User: An arginine near the end of my target, a cystatin domain-containing protein, lies against the light chain of an antibody Fv.

Target: MSNQTAESPVATSLGGWSPYHSLTPNDKKVFEEALKGHLGVKYTPQSVSTQVVAGKNYRFKCTASIPPADVIWEAIVEIYAPLQGLPYITGIIRI

Starting Fv: VH: EVQLVQSGAEVKKPGESLRISCKGSGYDFTRFYITWVRQMPGKGLEWMGRILPGHSVTNYSPSFQGHVTISADKSISTAYLQWSSLKASDTAMYYCARLDLVMDGSFDYWGQGTLVTVSS VL: DIQMTQSPSSLSASVGDRVTITCRASQSIYIDLNWYQQKPGKAPKLLIYAAKVLQSGVPSRFSGSGSGTDFTLTISSLQPEDFATYYCQQGYDFNIATFGQGTKVEIK

Structure prediction before any mutation:
Amino acid sequence: MSNQTAESPVATSLGGWSPYHSLTPNDKKVFEEALKGHLGVKYTPQSVSTQVVAGKNYRFKCTASIPPADVIWEAIVEIYAPLQGLPYITGIIRI
Amino acid sequence: EVQLVQSGAEVKKPGESLRISCKGSGYDFTRFYITWVRQMPGKGLEWMGRILPGHSVTNYSPSFQGHVTISADKSISTAYLQWSSLKASDTAMYYCARLDLVMDGSFDYWGQGTLVTVSS
Amino acid sequence: DIQMTQSPSSLSASVGDRVTITCRASQSIYIDLNWYQQKPGKAPKLLIYAAKVLQSGVPSRFSGSGSGTDFTLTISSLQPEDFATYYCQQGYDFNIATFGQGTKVEIK
């Protein structure tokens, strides 16, 4: 019966989607870069789920609003970050 | 300033090939969908399909699947609509439009249109 | 796909009149309804997105309302430059974007 010491590797789901979690600084940068140059609905990410592919797929759970109007709803903003190049929006799904 | 500039009017015969263009400027062309919309004489707007130039992902309306090809050359910020064999029923005005998912899936900028006339 | 039905297909009105155009979706699209104006010989122009949000530069006499399946575009006091065809478009499913058939507004 081997006893593994502290610092056991955190298992990562390759090809699967992670549980939703708080945004890391890198997740925030990906979101901001993908939304750059878009005007209109304000998406505020609350949590994110990721999938490792050739690059990375992101599903950001966002609150959505239209300033100055008080229309508020929830949506998933889907973003692909390629290995080379900048991340971009691939879909927006109302929930 | 965002602009979409389309190629000039075309007069063609049935069976001929054609490629028309839509050049975007004033924004990052690779991050927004370009959509093609047909308007037959005296008729409404018909969504034909779209491309995301940065991803090369295309989607077609079932009515146009297999009838046209949508492509892009991101190095020159240009999207294309192409027929391998035109029909008289392809006579219409063709618009390109920028689709912005962040503006609730609206078409916020439009090209000036390309009139295609196909007659024998 | 989601069918969009506009009513009426055409109307005539006088300058100063209140004009109302309706759009019905074949299924709920929440608030994801956009309105366009097209003048003869010109490209369409976005007026309203997300059912009620006026695009920059659009006069305040234009307004939109509705949610779910039923939507309305209103021109509170019709002007000569509002002579055009108006289209609704659902933005809910961008993979199969669809337009209404259009409403032609003629000035008496």
């Amino acid at each position: 019966m081997s006893n593994q010491t502290a610092e056991s590797p955190v298992a990562t789901s390759l090809g699967g989607w992670s549980p939703y979690h708080s945004l890391t600084p890198n997740d925030k940068k990906v979101f901001e870069e993908a939304l750059k140059g878009h005007l209109g609905v304000k998406y505020t990410p609350q949590s994110v789920s990721t999938q490792v592919v050739a690059g990375k797929n992101y599903r950001f759970k966002c609150t959505a609003s239209i300033p100055p109007a008080d229309v508020i709803w929830e949506a998933i903003v889907e973003i692909y970050a390629p290995l080379q190049g900048l991340p971009y929006i691939t879909g927006i799904i109302r929930i | 300033e965002v602009q979409l500039v389309q190629s000039g009017a075309e007069v063609k015969k049935p069976g001929e090939s054609l490629r028309i263009s839509c050049k975007g400027s004033g924004y990052d062309f690779t991050r927004f969908y370009i959509t093609w919309v047909r308007q037959m004489p005296g008729k409404g707007l018909e969504w034909m399909g779209r491309i995301l130039p940065g991803h090369s992902v295309t989607n077609y309306s079932p009515s146009f699947q297999g009838h046209v090809t949508i492509s892009a050359d991101k190095s020159i910020s240009t999207a294309y609509l192409q027929w391998s064999s035109l029909k008289a029923s392809d006579t219409a005005m063709y618009y390109c439009a920028r689709l912005d998912l962040v503006m609730d899936g609206s078409f916020d900028y439009w090209g000036q249109g390309t009139l295609v006339t196909v007659s024998s | 796909d989601i069918q969009m039905t506009q009513s009426p297909s055409s109307l005539s009105a006088s300058v100063g009149d209140r004009v109302t155009i309706t759009c019905r979706a074949s299924q709920s699209i929440y608030i994801d309804l956009n309105w366009y104006q097209q003048k003869p010989g010109k490209a369409p122009k976005l007026l309203i997105y997300a059912a009620k949000v006026l695009q920059s530069g659009v006069p305040s006499r234009f307004s939109g309302s509705g949610s779910g399946t039923d939507f309305t575009l209103t021109i509170s006091s019709l002007q000569p430059e509002d002579f055009a065809t108006y289209y609704c478009q659902q933005g809910y499913d961008f993979n199969i974007a669809t337009f209404g058939q259009g409403t032609k507004v003629e000035i008496k």

How do they meet?

Reply: That arginine, R94, forms a salt bridge with L:D32, while the heavy chain contacts E33, H38, V41 and the strand from Y88 to I92. H: and L: mark the binder's heavy and light chains, numbered sequentially; unprefixed residues are the target's. All structures and binding effects here are computed, not measured.

User: What does H:D104I do?

Reply: Predicted affinity rises, making this the running best. Aspartate only grazes V41, whereas isoleucine packs against V41 and W73, a patch that probably prefers a nonpolar neighbour. The pose also shifts.

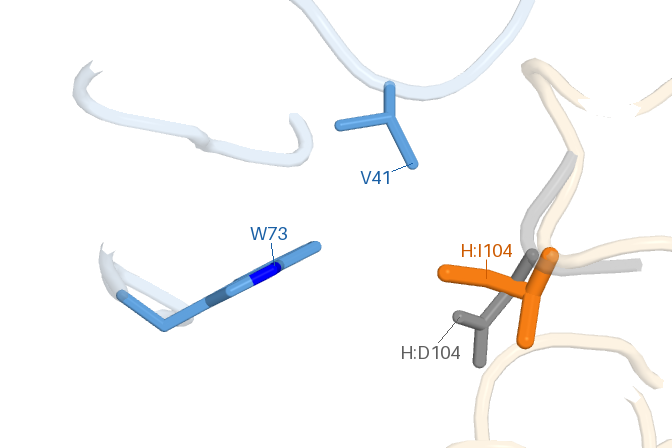
H:D104I beside V41 and W73, with the old side chain gray, the new orange and the target blue. These views use one predicted model apiece and draw its polar contacts as dashes; the text counts only contacts that most of the models share.

User: Building on that, H:R31Y?

Reply: It ranks lower. Tyrosine hydrogen-bonds to E33 and touches L86, but loses arginine's salt bridge to E33, suggesting that charge matters here.

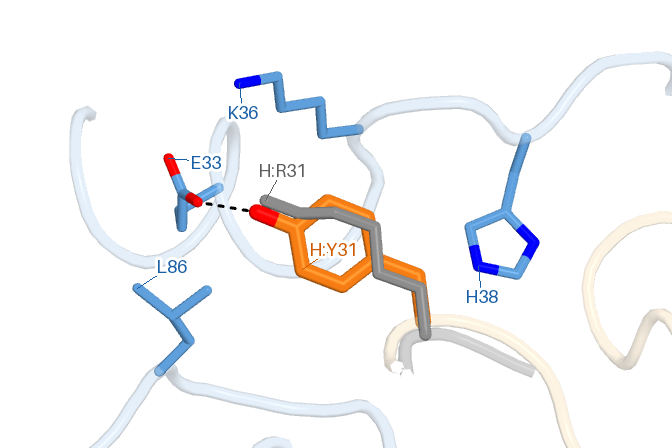
H:R31Y with E33, K36, H38 and L86.

User: What about H:V102A + H:I104G + L:V53I?

Reply: Predicted affinity falls sharply. H:A102 loses valine's packing and backbone hydrogen bond with V41, and H:G104 gives up V41 and W73. L:I53 still meets I66, so the stripped heavy-chain loop is the likelier cause.

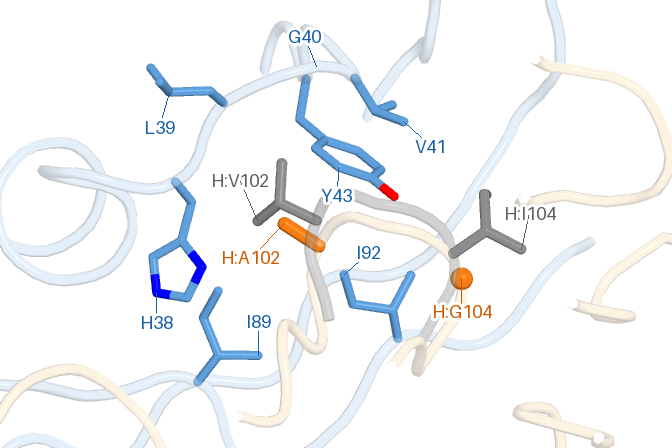
H:V102A + H:I104G near H38, V41 and Y43.

User: And H:R31Y + H:M103W + L:F94T?

Reply: This ranks far lower, with no reliable pose. The edits remove the charge facing E33, add bulk near L39 and G40, and take a ring off T90 and G91. Their new contacts are unknown.

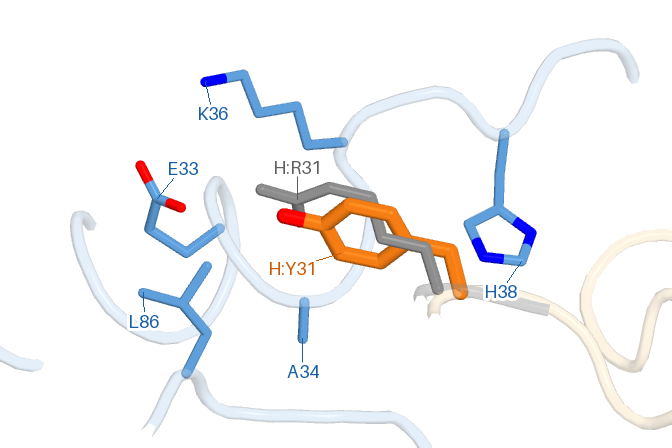
H:R31Y near E33, K36 and H38.

User: How does H:Y33V + H:H55K + L:I31Y fare?

Reply: It is expected to be a much weaker binder. H:V33 loses tyrosine's hydrogen bond to the I89 backbone, H:K55 keeps Y88 but drops the bond to L86, and L:Y31 trades W73 for V71. Any of these could contribute.

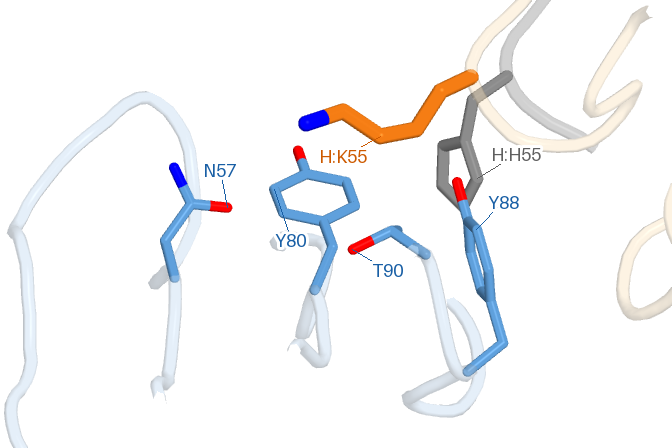
H:H55K near Y80 and Y88, with the old binder laid onto the new pose.

User: H:Y33I + H:V102Y + L:F94Y?

Reply: Predicted affinity falls steeply, and the pose is uncertain. Isoleucine cannot make the side-chain hydrogen bond to I89, and tyrosine may not fit valine's place among H38, V41 and Y43.

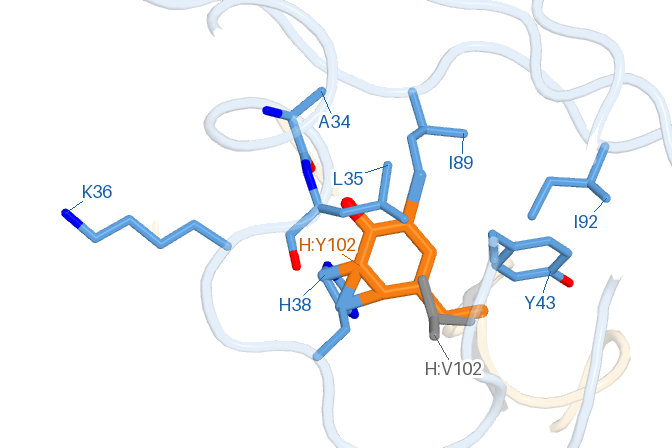
H:V102Y with H38, Y43 and I89.

User: What happens with H:F32M + L:Y30P + L:V53I?

Reply: They are predicted to weaken binding. H:M32 keeps H38 but loses G37, while L:P30 and L:I53 still touch R94 and I66, respectively. The original aromatic rings may offer better packing surfaces.

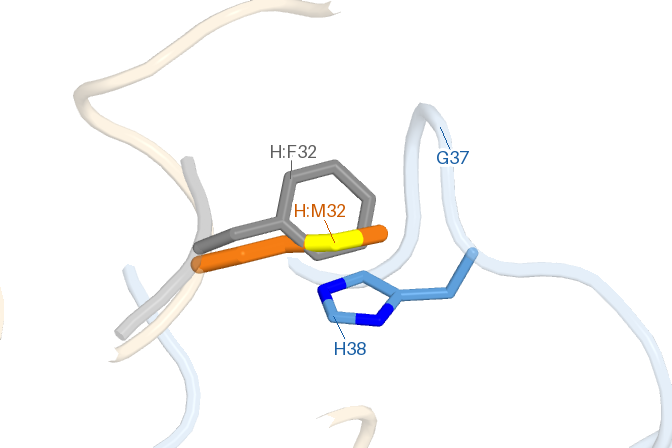
H:F32M beside G37 and H38.

User: And H:V102W + L:Y30L + L:D32N?

Reply: That design ranks far lower and has no dependable pose. Tryptophan may crowd the H38 to Y43 stretch, and neutral asparagine cannot preserve the salt bridge to R94.

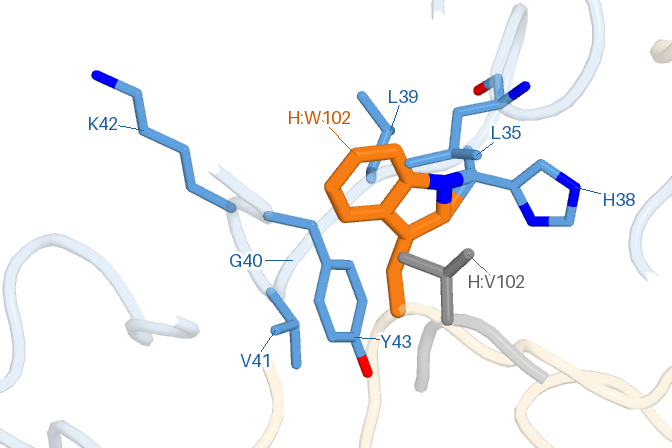
H:V102W with H38, V41 and Y43.

User: How about H:F32T + L:Y30D + L:D32S?

Reply: A much weaker binder is expected. Its placement is unresolved, but the edits remove the rings resting on H38 and R94, along with the existing salt bridge. A new aspartate nearby apparently does not compensate.

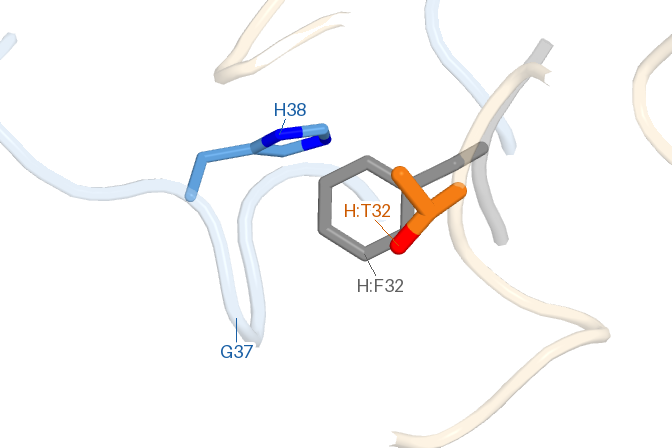
H:F32T beside G37 and H38.

User: What does L:Y49W + L:Y92L do?

Reply: The pair is predicted to strengthen binding and joins the running best. Both tyrosines only skim the target; now framework residue L:W49 packs against G40 and I66, and L:L92 against R94. Closer packing probably helps, though neither edit is isolated.

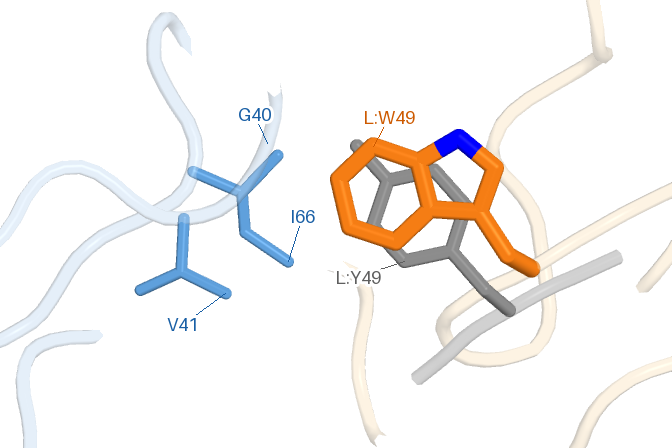
L:Y49W with G40, V41 and I66.

User: From there, H:R31G + H:G54R?

Reply: Predicted affinity falls. H:R54 lies against L86 and Y88 and hydrogen-bonds to the P87 backbone, which seemingly cannot repay the loss of H:R31's packing and its salt bridge to E33.

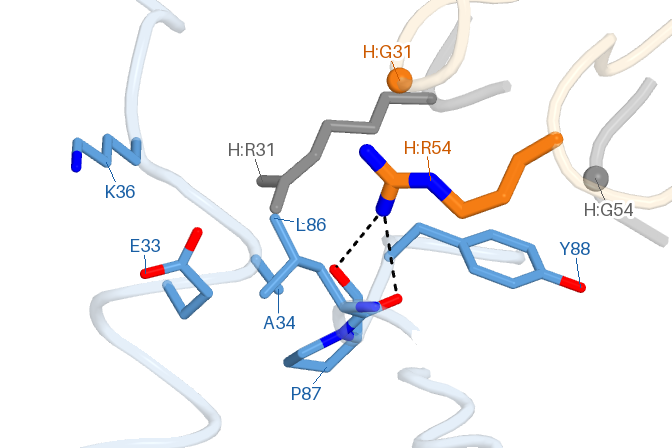
H:R31G + H:G54R near E33, L86, P87 and Y88.

User: H:L101P + L:I31T?

Reply: Predicted affinity is about unchanged, so the running best stays. H:P101 exchanges G91 and I92 for I89, and L:T31 swaps W73 packing for a hydrogen bond to R94. The trades may cancel.

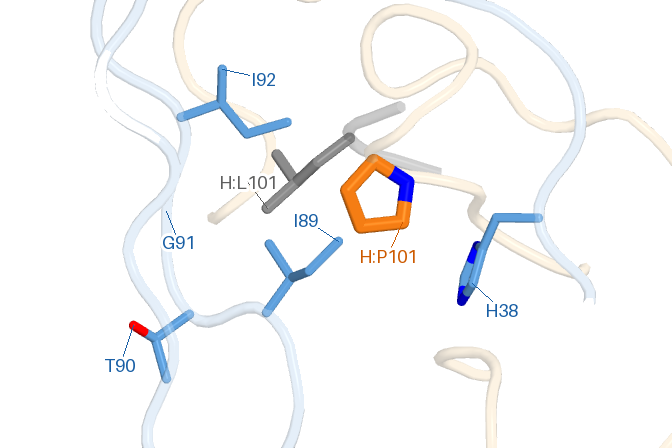
H:L101P with I89, G91 and I92.

User: What about H:R31N + H:Y33R + L:D32I?

Reply: It ranks far lower, and the pose shifts. H:N31 and H:R33 find hydrogen bonds to the target's backbone, but the salt bridges to E33 and R94 both disappear, a plausible cause.

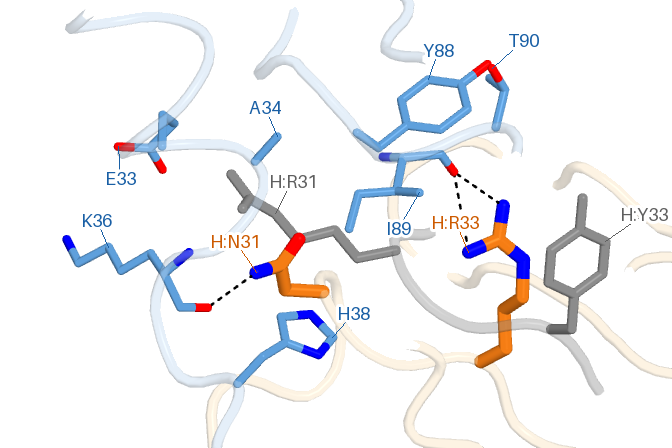
H:R31N + H:Y33R near E33, K36 and I89.

User: And H:D100T + H:V102P + L:Y30G?

Reply: These are predicted to weaken binding greatly. H:T100 loses the hydrogen bond to H38, and L:G30 leaves R94. The backbone bond to V41 also goes, perhaps because proline lacks an amide hydrogen and constrains the loop.

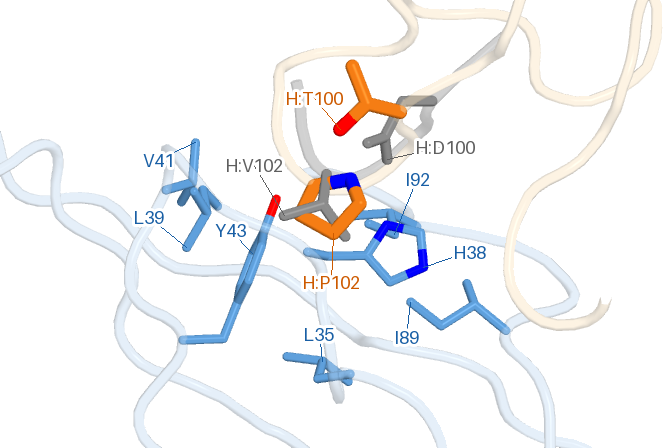
H:D100T + H:V102P near H38, V41 and I89.

User: How does H:Y33R + H:L101P + L:I31T fare?

Reply: It ranks higher and becomes the running best. H:R33 hydrogen-bonds to the backbone of I89, where tyrosine uses T90; H:P101 only brushes the target, and L:T31 bonds to R94. The latter two edits alone are neutral in the earlier round, so H:Y33R makes the difference in this setting. Its charged tip may suit a backbone carbonyl, although it does not rescue the design lacking the salt bridges.

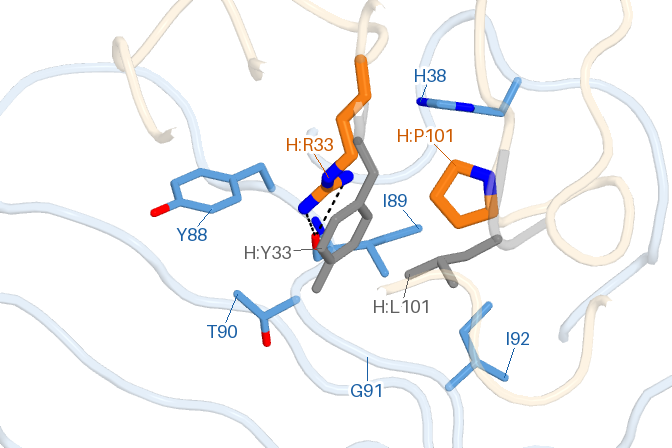
H:Y33R + H:L101P with H38, I89, T90 and I92.

User: On that design, L:L92F + L:F94Y?

Reply: It ranks about level and is not kept. L:F92 still rests on R94, L:Y94 adds a hydrogen bond to the I89 backbone, and heavy-chain salt bridges to E7 appear. The contacts do not explain the lack of gain.

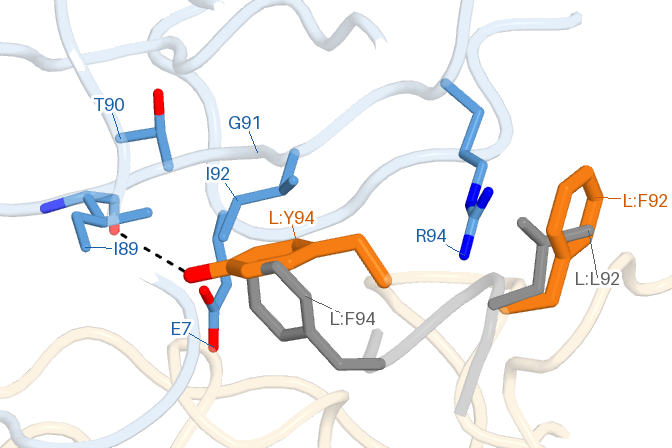
L:L92F + L:F94Y near E7, I89 and R94, with the old binder laid onto the new pose.

User: H:R31I + L:D32T + L:N95L?

Reply: Predicted affinity falls a long way, leaving no trustworthy pose. Removing the charged partners of E33 and R94 is a likelier cause than replacing L:N95, which hardly reaches T90.

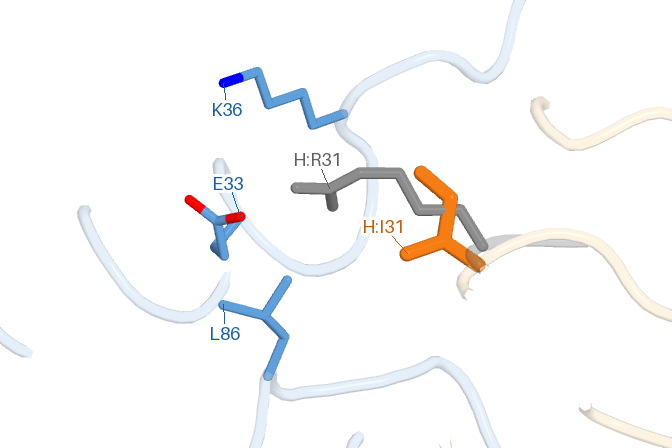
H:R31I near E33, K36 and L86, laid onto the earlier design's pose.

User: And L:F94Q?

Reply: Predicted affinity holds about steady, and the running best stays. Glutamine gives up phenylalanine's packing along I89 to I92, suggesting that this packing is dispensable or offset by new heavy-chain contacts with T90 and H38.

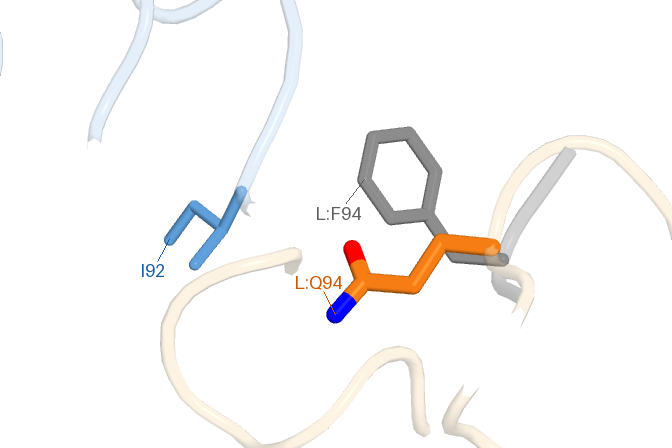
L:F94Q beside I92, with the old binder laid onto the new pose.

User: Which design is best overall?

Reply: The one carrying H:Y33R + H:L101P + H:D104I + L:I31T + L:Y49W + L:Y92L. It is expected to be a far stronger binder than the start, with a confidently modelled interface.

Its sequence: VH: EVQLVQSGAEVKKPGESLRISCKGSGYDFTRFRITWVRQMPGKGLEWMGRILPGHSVTNYSPSFQGHVTISADKSISTAYLQWSSLKASDTAMYYCARLDPVMIGSFDYWGQGTLVTVSS VL: DIQMTQSPSSLSASVGDRVTITCRASQSIYTDLNWYQQKPGKAPKLLIWAAKVLQSGVPSRFSGSGSGTDFTLTISSLQPEDFATYYCQQGLDFNIATFGQGTKVEIK

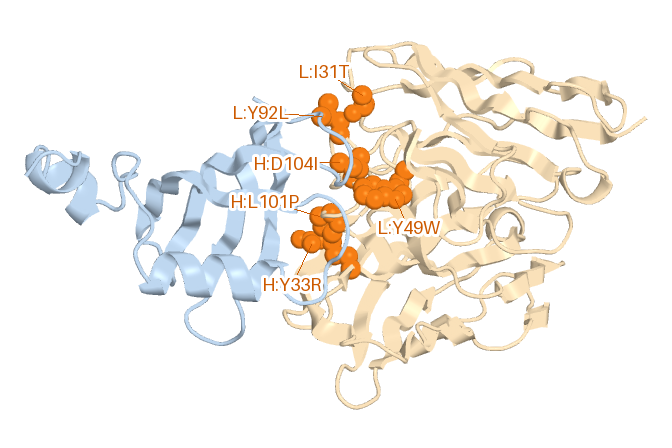
The whole complex, with the target pale blue, the binder pale orange and side chains changed from the start as orange spheres.

User: What does this target want from a binder?

Reply: The predictions favor a nonpolar centre flanked by matched charges. In the centre, compact H:V102 pairs with the V41 backbone, hydrophobic H:I104 covers V41, and H:D100 and aromatic H:F32 hold H38. On the flanks, positive H:R31 meets E33 and negative L:D32 meets R94, with L:Y30 packed alongside.

They also favor a hydrogen-bonding arginine, H:R33, at I89 and, as a pair, broad L:W49 on I66 and aliphatic L:L92 on R94. L:F94 is more tolerant of change.

They disfavor aspartate beside V41, removing either salt bridge, and replacing H:V102 with alanine, proline or a large aromatic. The evidence for H:V102 and L:D32 comes only from combined edits, so their individual importance is inferred.